Scientist: The target is a Mur ligase C-terminal domain-containing protein from Bacteroidota, possibly just one domain of it, and the binder is a nanobody.

Target: MTHNADSTVYTDFAHAPSKVMATLAAIKEQNSGKHIIACLELHTYSSLSPNFLPQYKNTLNLADKAIVFYSKHASEIKRLETLKDHEIKSAFNRADLVVAKTKEDLETFFGFRLNNTIVVFMSSGNFDNLDIKKLSATIIN

Starting nanobody: QVQLQESGGGLVQAGGSLRLSCAASGSISGGRWMTWYRQAPGKQREWVATMVRDGLKDYASSVEGRFTLSRDNAKNTVYLQMNSLKPEDTAVYYCNLFDKSGDYWGQGTQVTVSS

Here is the predicted structure of the unmutated complex.
Amino acid sequence: MTHNADSTVYTDFAHAPSKVMATLAAIKEQNSGKHIIACLELHTYSSLSPNFLPQYKNTLNLADKAIVFYSKHASEIKRLETLKDHEIKSAFNRADLVVAKTKEDLETFFGFRLNNTIVVFMSSGNFDNLDIKKLSATIIN
Amino acid sequence: QVQLQESGGGLVQAGGSLRLSCAASGSISGGRWMTWYRQAPGKQREWVATMVRDGLKDYASSVEGRFTLSRDNAKNTVYLQMNSLKPEDTAVYYCNLFDKSGDYWGQGTQVTVSS
């Protein structure tokens, strides 16, 4: 039996390091006792740059599970060198960070109902046209 | 509540293999985020590998190519196949499961690799 009145999906425009940290802190304060899954898209020229990426150090640590969405499509469109998974994990200082590369990865990650859980999608983009409404329905139902 | 029990640890010579099992006492039909960690004496817990549902499998660089994750949903069990073991792999190995009902940890199983 599921008791899913307790789960919520947030979408937020936060993508800069200080905004990501502030958003997670606010969500955690408002949702004491719930598991937090953070999903951040690296989409901007700054966030896709190796020199800027370390500014994300520890910004996801308040989340119980952390996903970074990093599409090669975004890097190729912006003509940037591709970041490797270990560079992303090292920059966030979180070894168990999951790096998702396609919207299908995210659909796989969120293809089941969750209880007592907050999912936060943080991006200035759209996760390569991810249907967040459909995923939210799956997570909640 | 889900309870996890790791097994399959033991003493093995360097270059050998072990398969660790993480068996759940409840249904894991909703369980989708499975992680192995390890902790050597006097060190911080270290991430080893993660499987998200039947799709993503990800490994720490120190074990990539040597360790393989798999699962058997009918038996509610996740496996870590560990090949080409090194003394540096000596640790207590912990299974973590996140599913719809919560975040669960096993008690750990000792792996000792002799040189």

What is the site like?

Colleague: The structures and the effects of each sequence change are all computed, not measured. Numbering each chain sequentially, the target offers a hydrophobic patch of Ile37, Ile67, Val98, Phe109, Phe112 and Leu114, bordered by charged residues such as Lys65, Lys89 and Asp96. All three of the nanobody's CDR loops make contact, as do its framework residues Tyr37 and Trp47.

Scientist: Rank Arg32Asn+Val52Thr against the starting design: which binds more strongly?

Colleague: The start, by a wide predicted margin. Its CDR1 Arg32 rests on target Phe112 and its CDR2 Val52 on target Phe109, whereas the mutant cannot be placed reliably. Shortening one side chain and making the other polar may leave those rings poorly covered.

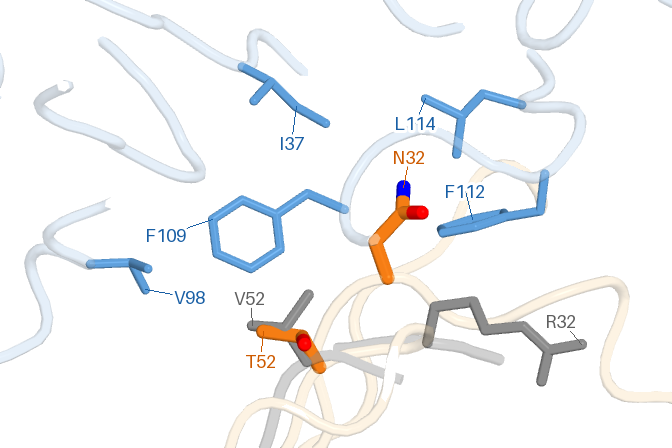
Arg32Asn+Val52Thr laid onto the earlier pose, with old side chains gray, new ones orange and target residues, including Phe109 and Phe112, blue. Here and below, any dashes link polar atoms that lie close in one sampled model; the text counts only contacts that most of the models share.

Scientist: Should I expect Trp33Glu+Lys100Trp to boost binding?

Colleague: No, expect a steep decline, with no dependable pose. CDR1 Trp33 lies against target Lys65, Ile67 and Val98, while CDR3 Lys100 hydrogen-bonds through its backbone to target Asn115. A carboxylate probably suits the hydrophobic patch poorly, though either replacement could be responsible.

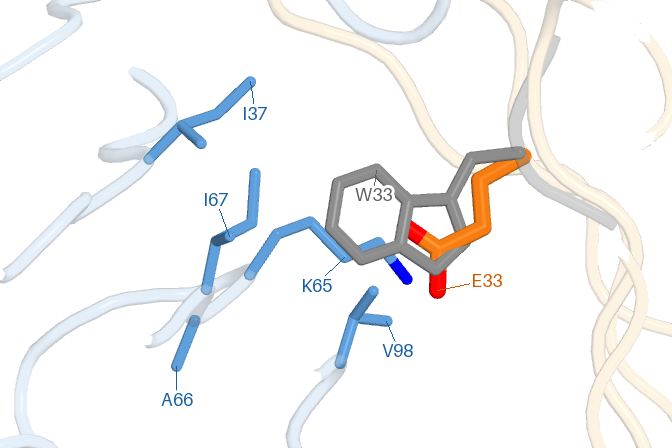
Trp33Glu laid onto the earlier pose, near target Lys65, Ile67 and Val98.

Scientist: If Arg53Val+Asp103Ser were the only difference from the running best, would binding remain the same?

Colleague: Yes, it is predicted to stay about level, so we keep the start. In CDR2, Arg53 loses its packing and its hydrogen bonds to the backbone of target Thr108 and Gly111, and valine only grazes Thr108. In CDR3, Asp103 loses its salt bridge to target Lys65. Those contacts seem dispensable, unless the replacements offset each other.

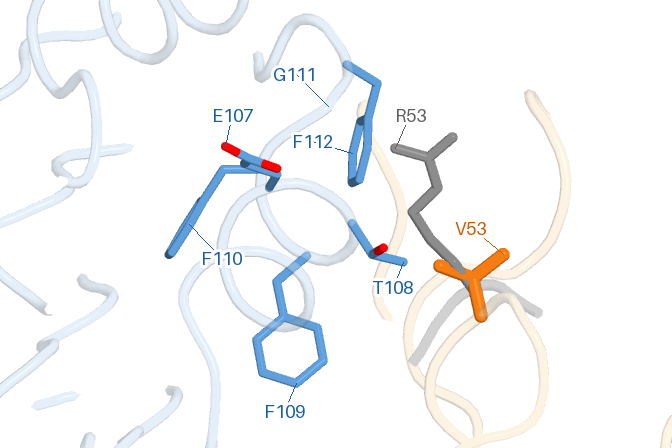
Arg53Val beside target Thr108, Gly111 and Phe112.

Scientist: Compared with the running best, has the Trp33Leu version improved binding?

Colleague: No, predicted binding has fallen sharply, and no convincing pose remains. This isolates Trp33. Leucine is hydrophobic too, but presumably too small to span target Lys65, Ile67 and Val98 as the broad indole ring does.

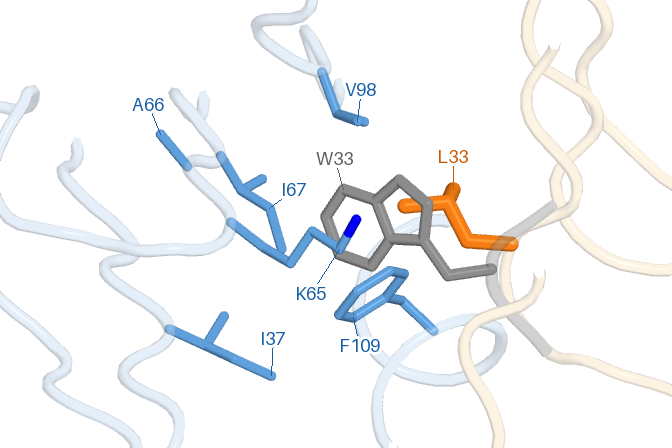
Trp33Leu among target Ile37, Lys65, Ile67 and Val98.

Scientist: Which binds more strongly, Gly30Arg+Gly102Asn or the running best?

Colleague: The running best is predicted to be stronger. CDR1 Gly30 only brushes target Phe112 and CDR3 Gly102 has no consistent partner, so lost contacts don't explain the mutant's uncertain placement. The loops may need backbone shapes that glycine adopts easily.

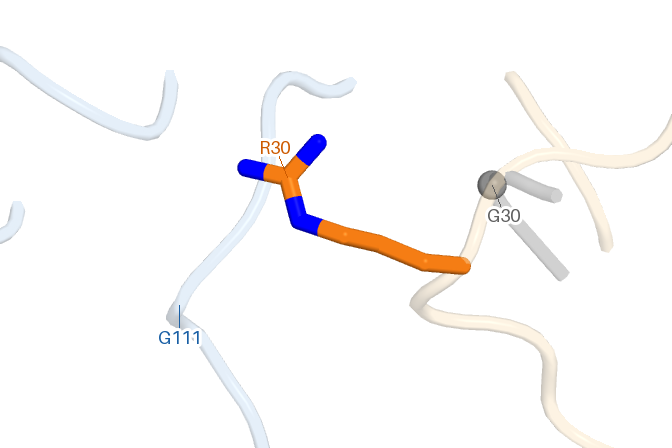
Gly30Arg near target Gly111.

Scientist: Should I expect a boost from Arg53Leu+Phe98Asp?

Colleague: No, expect a large drop and no settled pose. CDR3 Phe98 nestles among target His35, Ile37, Lys65 and Leu114, where burying a charge should be costly. Since an earlier mutant tolerates losing Arg53, I suspect the aspartate, though it isn't tested alone.

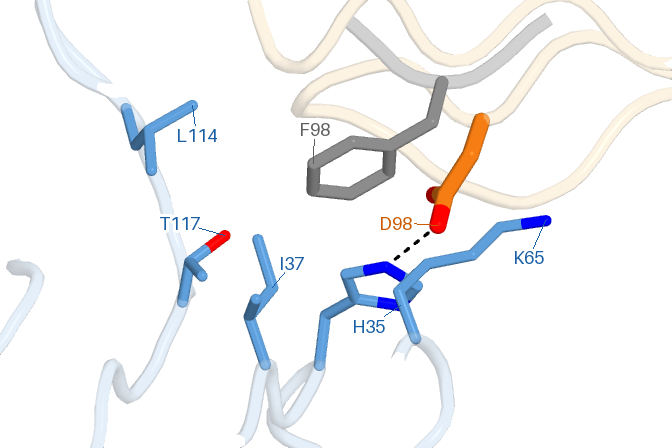
Phe98Asp among target His35, Ile37, Lys65 and Leu114.

Scientist: With Arg53Ile+Lys100Ser as the only difference, would binding stay the same?

Colleague: No, it is predicted to increase, and this becomes the running best. Ile53 gives up arginine's hydrogen bonds and just skims target Thr108, while Ser100 keeps the backbone-to-backbone bond with target Asn115. No new contact accounts for the gain.

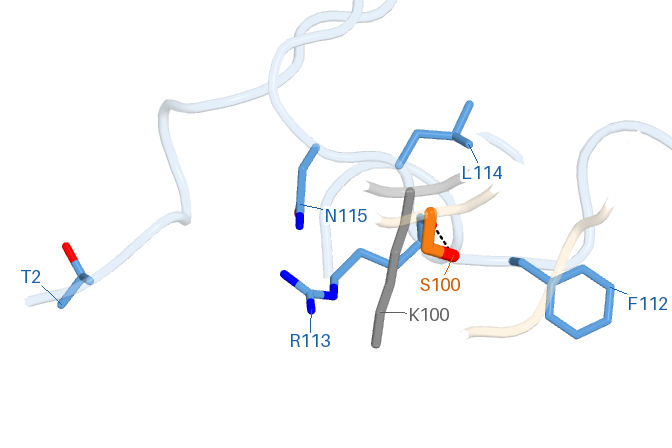
Lys100Ser beside target Arg113, Leu114 and Asn115.

Scientist: Against that new running best, does Val52Tyr improve binding?

Colleague: No, modelled binding declines greatly, and the pose becomes unreliable. Valine fits against target Phe109, and tyrosine's long, rigid ring may simply be too bulky there.

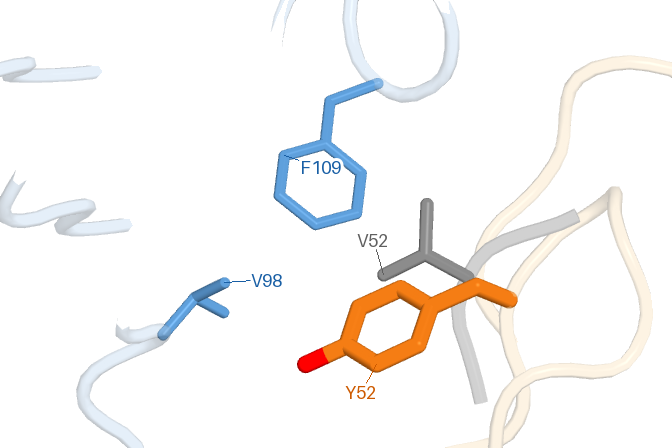
Val52Tyr near target Val98 and Phe109.

Scientist: How does Val52Ala+Ile53Ser rank against the running best?

Colleague: Far below it in predicted binding, with no trustworthy pose. Both replacements trim hydrophobic bulk from CDR2 where it faces target Phe109 and Thr108. Too little side chain here may be as harmful as too much.

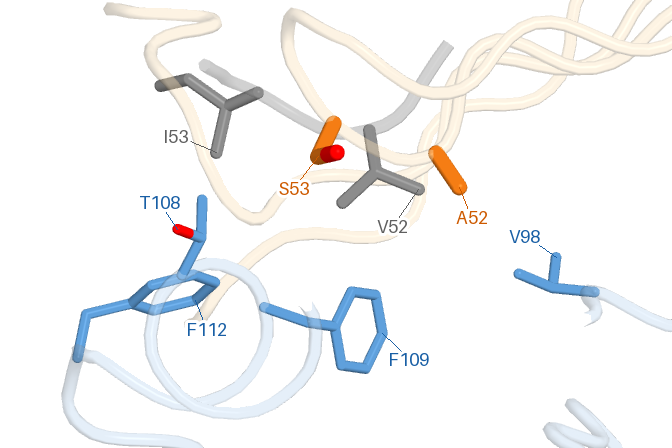
Val52Ala+Ile53Ser near target Thr108, Phe109 and Phe112.

Scientist: Should Asn96Asp boost binding?

Colleague: No, expect no real change, so asparagine stays. Its hydrogen bond from CDR3 to target Lys65 becomes a salt bridge. The cost of stripping water from a carboxylate may cancel the added attraction.

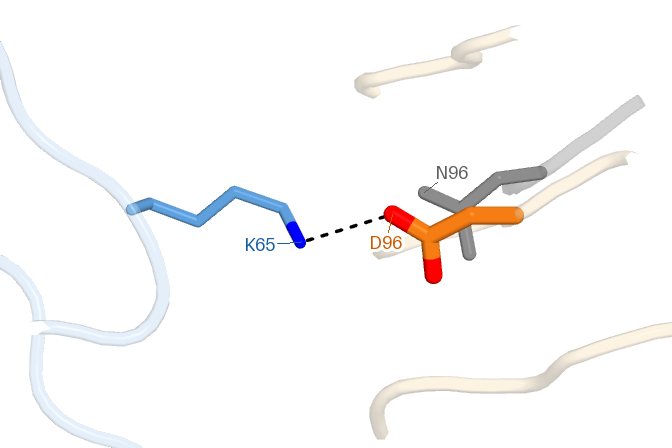
Asn96Asp facing target Lys65.

Scientist: Would binding remain the same with Val52Leu+Leu56Lys?

Colleague: No, it is predicted to rise, and both replacements carry forward. Leu52 reaches target Val98 as well as Phe109, the pair Leu56 previously covered, while Lys56 forms a salt bridge with target Asp105. CDR2 seems to keep its hydrophobic cover and add a charge pair. Binder Asp58 also no longer sits near target Asp85, although binder Asp54 now lies near the like-charged Asp105.

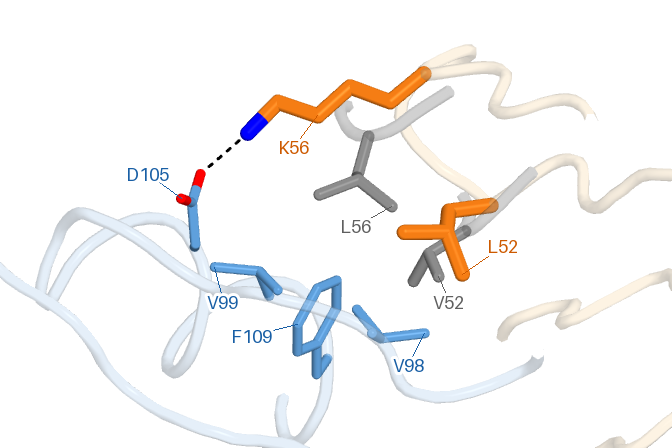
Val52Leu+Leu56Lys with target Val98, Asp105 and Phe109.

Scientist: Does the Ser100Met version bind better than the running best?

Colleague: No, predicted binding declines. The backbone bond to target Asn115 survives, but methionine leans on target Arg113, whereas serine sits against Phe112. Perhaps a small residue tucks in better beside this target loop.

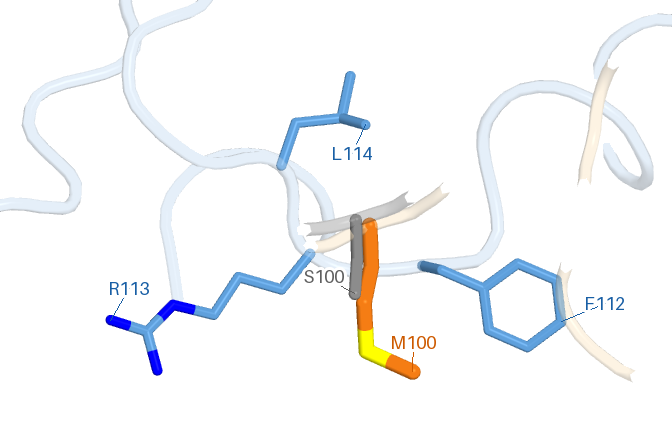
Ser100Met beside target Phe112, Arg113 and Leu114.

Scientist: Rank Phe98Leu against the running best: which is stronger?

Colleague: The mutant is predicted to be stronger and becomes the running best. Of phenylalanine's target partners, His35, Ile37, Lys65 and Leu114, leucine keeps only Leu114, but binder Ser100 gains a hydrogen bond to the backbone of target Arg113. A smaller hydrophobic side chain may let CDR3 settle more comfortably.

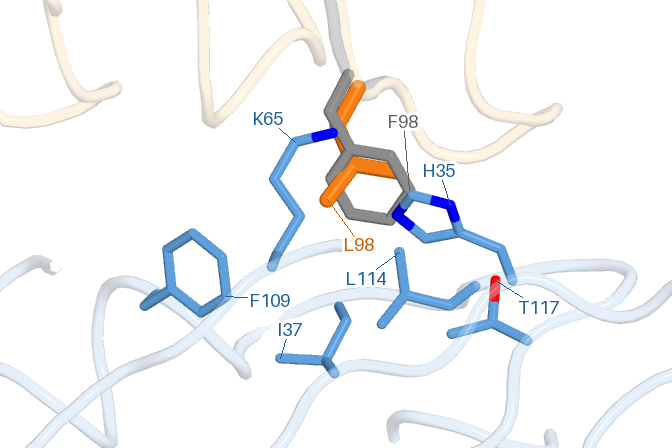
Phe98Leu among target His35, Ile37, Lys65 and Leu114.

Scientist: Should I expect Gly31Ala+Asp58Leu to help?

Colleague: No, expect a decline. CDR2 position 58 trades a salt bridge with target Lys89 for contact with Phe109, and the pose shifts. Binder Trp33 moves from target Ile67 and Val98 to Ile37, Phe110 and the Phe109 backbone, where binder Arg32 loses a hydrogen bond. CDR1 position 31 has no stable contact either way, so the cause is unclear.

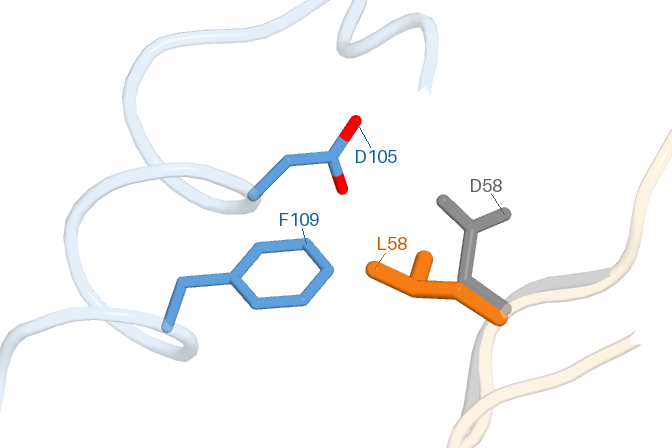
Asp58Leu near target Asp105 and Phe109, with the old binder laid onto the new pose.

Scientist: If Asp54Lys+Asp58Leu were the only difference, would binding be unchanged?

Colleague: No, computed binding increases, making this the running best. Leu58 lies against target Asp105 and Phe109, and the pose shifts again, bringing binder Trp33 onto target Ile37 and Phe112 as binder Arg32 loses contacts. Lys54 finds no lasting partner, but it removes a negative charge near target Asp105. Since the previous mutant also has Leu58, the difference may reflect that relief, the retained Gly31, or both.

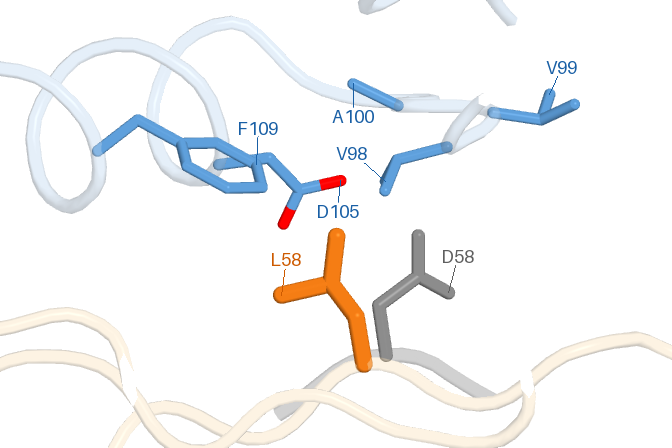
Asp58Leu near target Val98, Asp105 and Phe109, with the old binder laid onto the new pose.

Scientist: Compared with the running best, has Asp99Met improved binding?

Colleague: No, predicted binding has dropped steeply. CDR3 Asp99 only brushes target Phe112 and Leu114, and methionine only Leu114. Despite some gains nearby, binder Trp47 loses its backbone hydrogen bond to target Lys89, and binder Ile53 comes off target Thr108 and Gly111. The aspartate may support a loop shape that seats the whole nanobody.

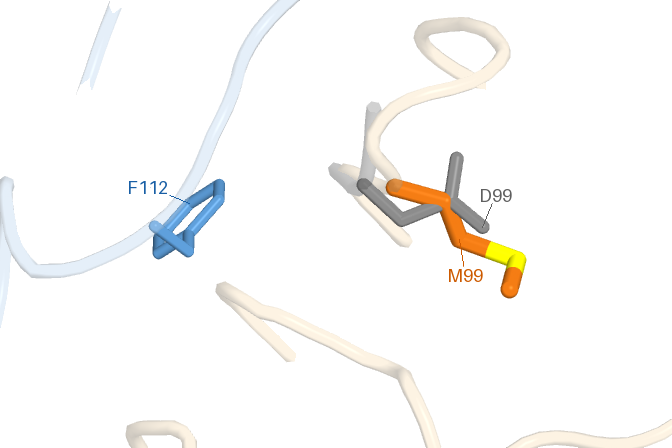
Asp99Met near target Phe112.

Scientist: Which is stronger, Asn96Arg+Asp99Asn or the running best?

Colleague: The running best is predicted to be much stronger, and the mutant has no clear placement. Binder Asn96 hydrogen-bonds to target Lys65, so arginine would probably crowd and repel that lysine. Losing Asp99 may contribute too.

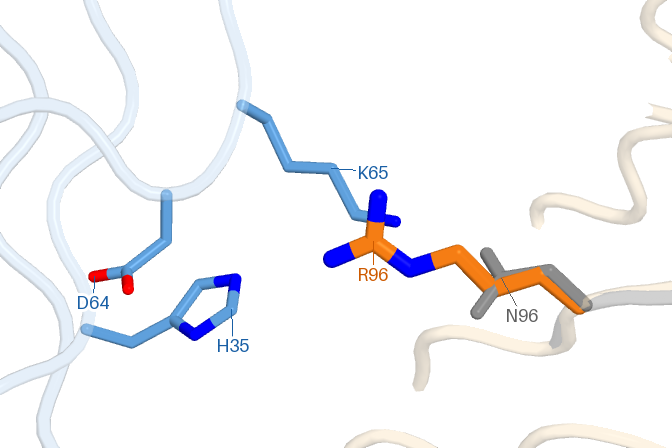
Asn96Arg laid onto the earlier pose, near target His35, Asp64 and Lys65.

Scientist: Is a boost likely from Leu58Ser+Leu98Arg?

Colleague: No, expect a large decline. Ser58 loses leucine's contacts with target Asp105 and Phe109. Arg98 hydrogen-bonds to target Thr117 and the Asn115 backbone, but leaves Lys65, which also switches its hydrogen bond from binder Asn96 to Tyr37. The new polar contacts apparently cannot repay the lost packing.

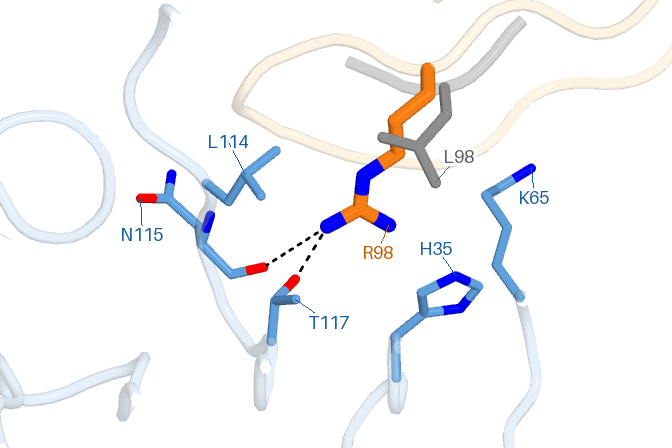
Leu98Arg with target His35, Lys65, Asn115 and Thr117.

Scientist: Which design is best overall?

Colleague: The one carrying Val52Leu+Arg53Ile+Asp54Lys+Leu56Lys+Asp58Leu+Phe98Leu+Lys100Ser. It is predicted to bind far better than the start, with a confidently modelled interface.

Final nanobody: QVQLQESGGGLVQAGGSLRLSCAASGSISGGRWMTWYRQAPGKQREWVATMLIKGKKLYASSVEGRFTLSRDNAKNTVYLQMNSLKPEDTAVYYCNLLDSSGDYWGQGTQVTVSS

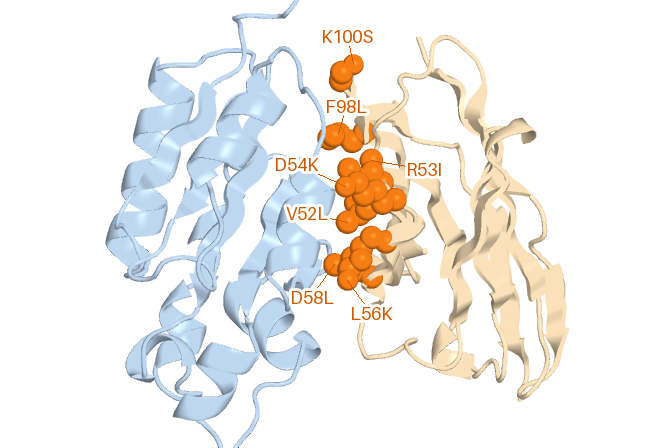
The final complex, with the target pale blue, the binder pale orange and side chains that differ from the start as orange spheres.

Scientist: So what does this target want from a binder?

Colleague: The predictions favor a well-fitted hydrophobic core. Binder Trp33 covers target Ile37, Lys65, Phe109, Phe110 and Phe112, while medium-sized aliphatic residues at binder positions 52, 53 and 58 cover the area around target Thr108 and Phe109. Leucine suits binder position 98, beside target His35 and Lys65.

Around that core, they favor lysines at binder positions 54 and 56, the latter pairing with target Asp105, and asparagine or aspartate at 96, facing target Lys65. They also favor keeping binder Asp99 and a small residue at 100, whose backbone bonds to target Asn115. Framework residues 44 to 47 add contacts around target Ala95 and Asp96, though no mutant tests them.

They disfavor shrinking Trp33, tyrosine at 52, and methionine at 99 or 100. Less certainly, because those replacements come in pairs, they argue against small or polar residues at 52, charge at 98, arginine at 96 and replacing the glycines in CDR1 and CDR3.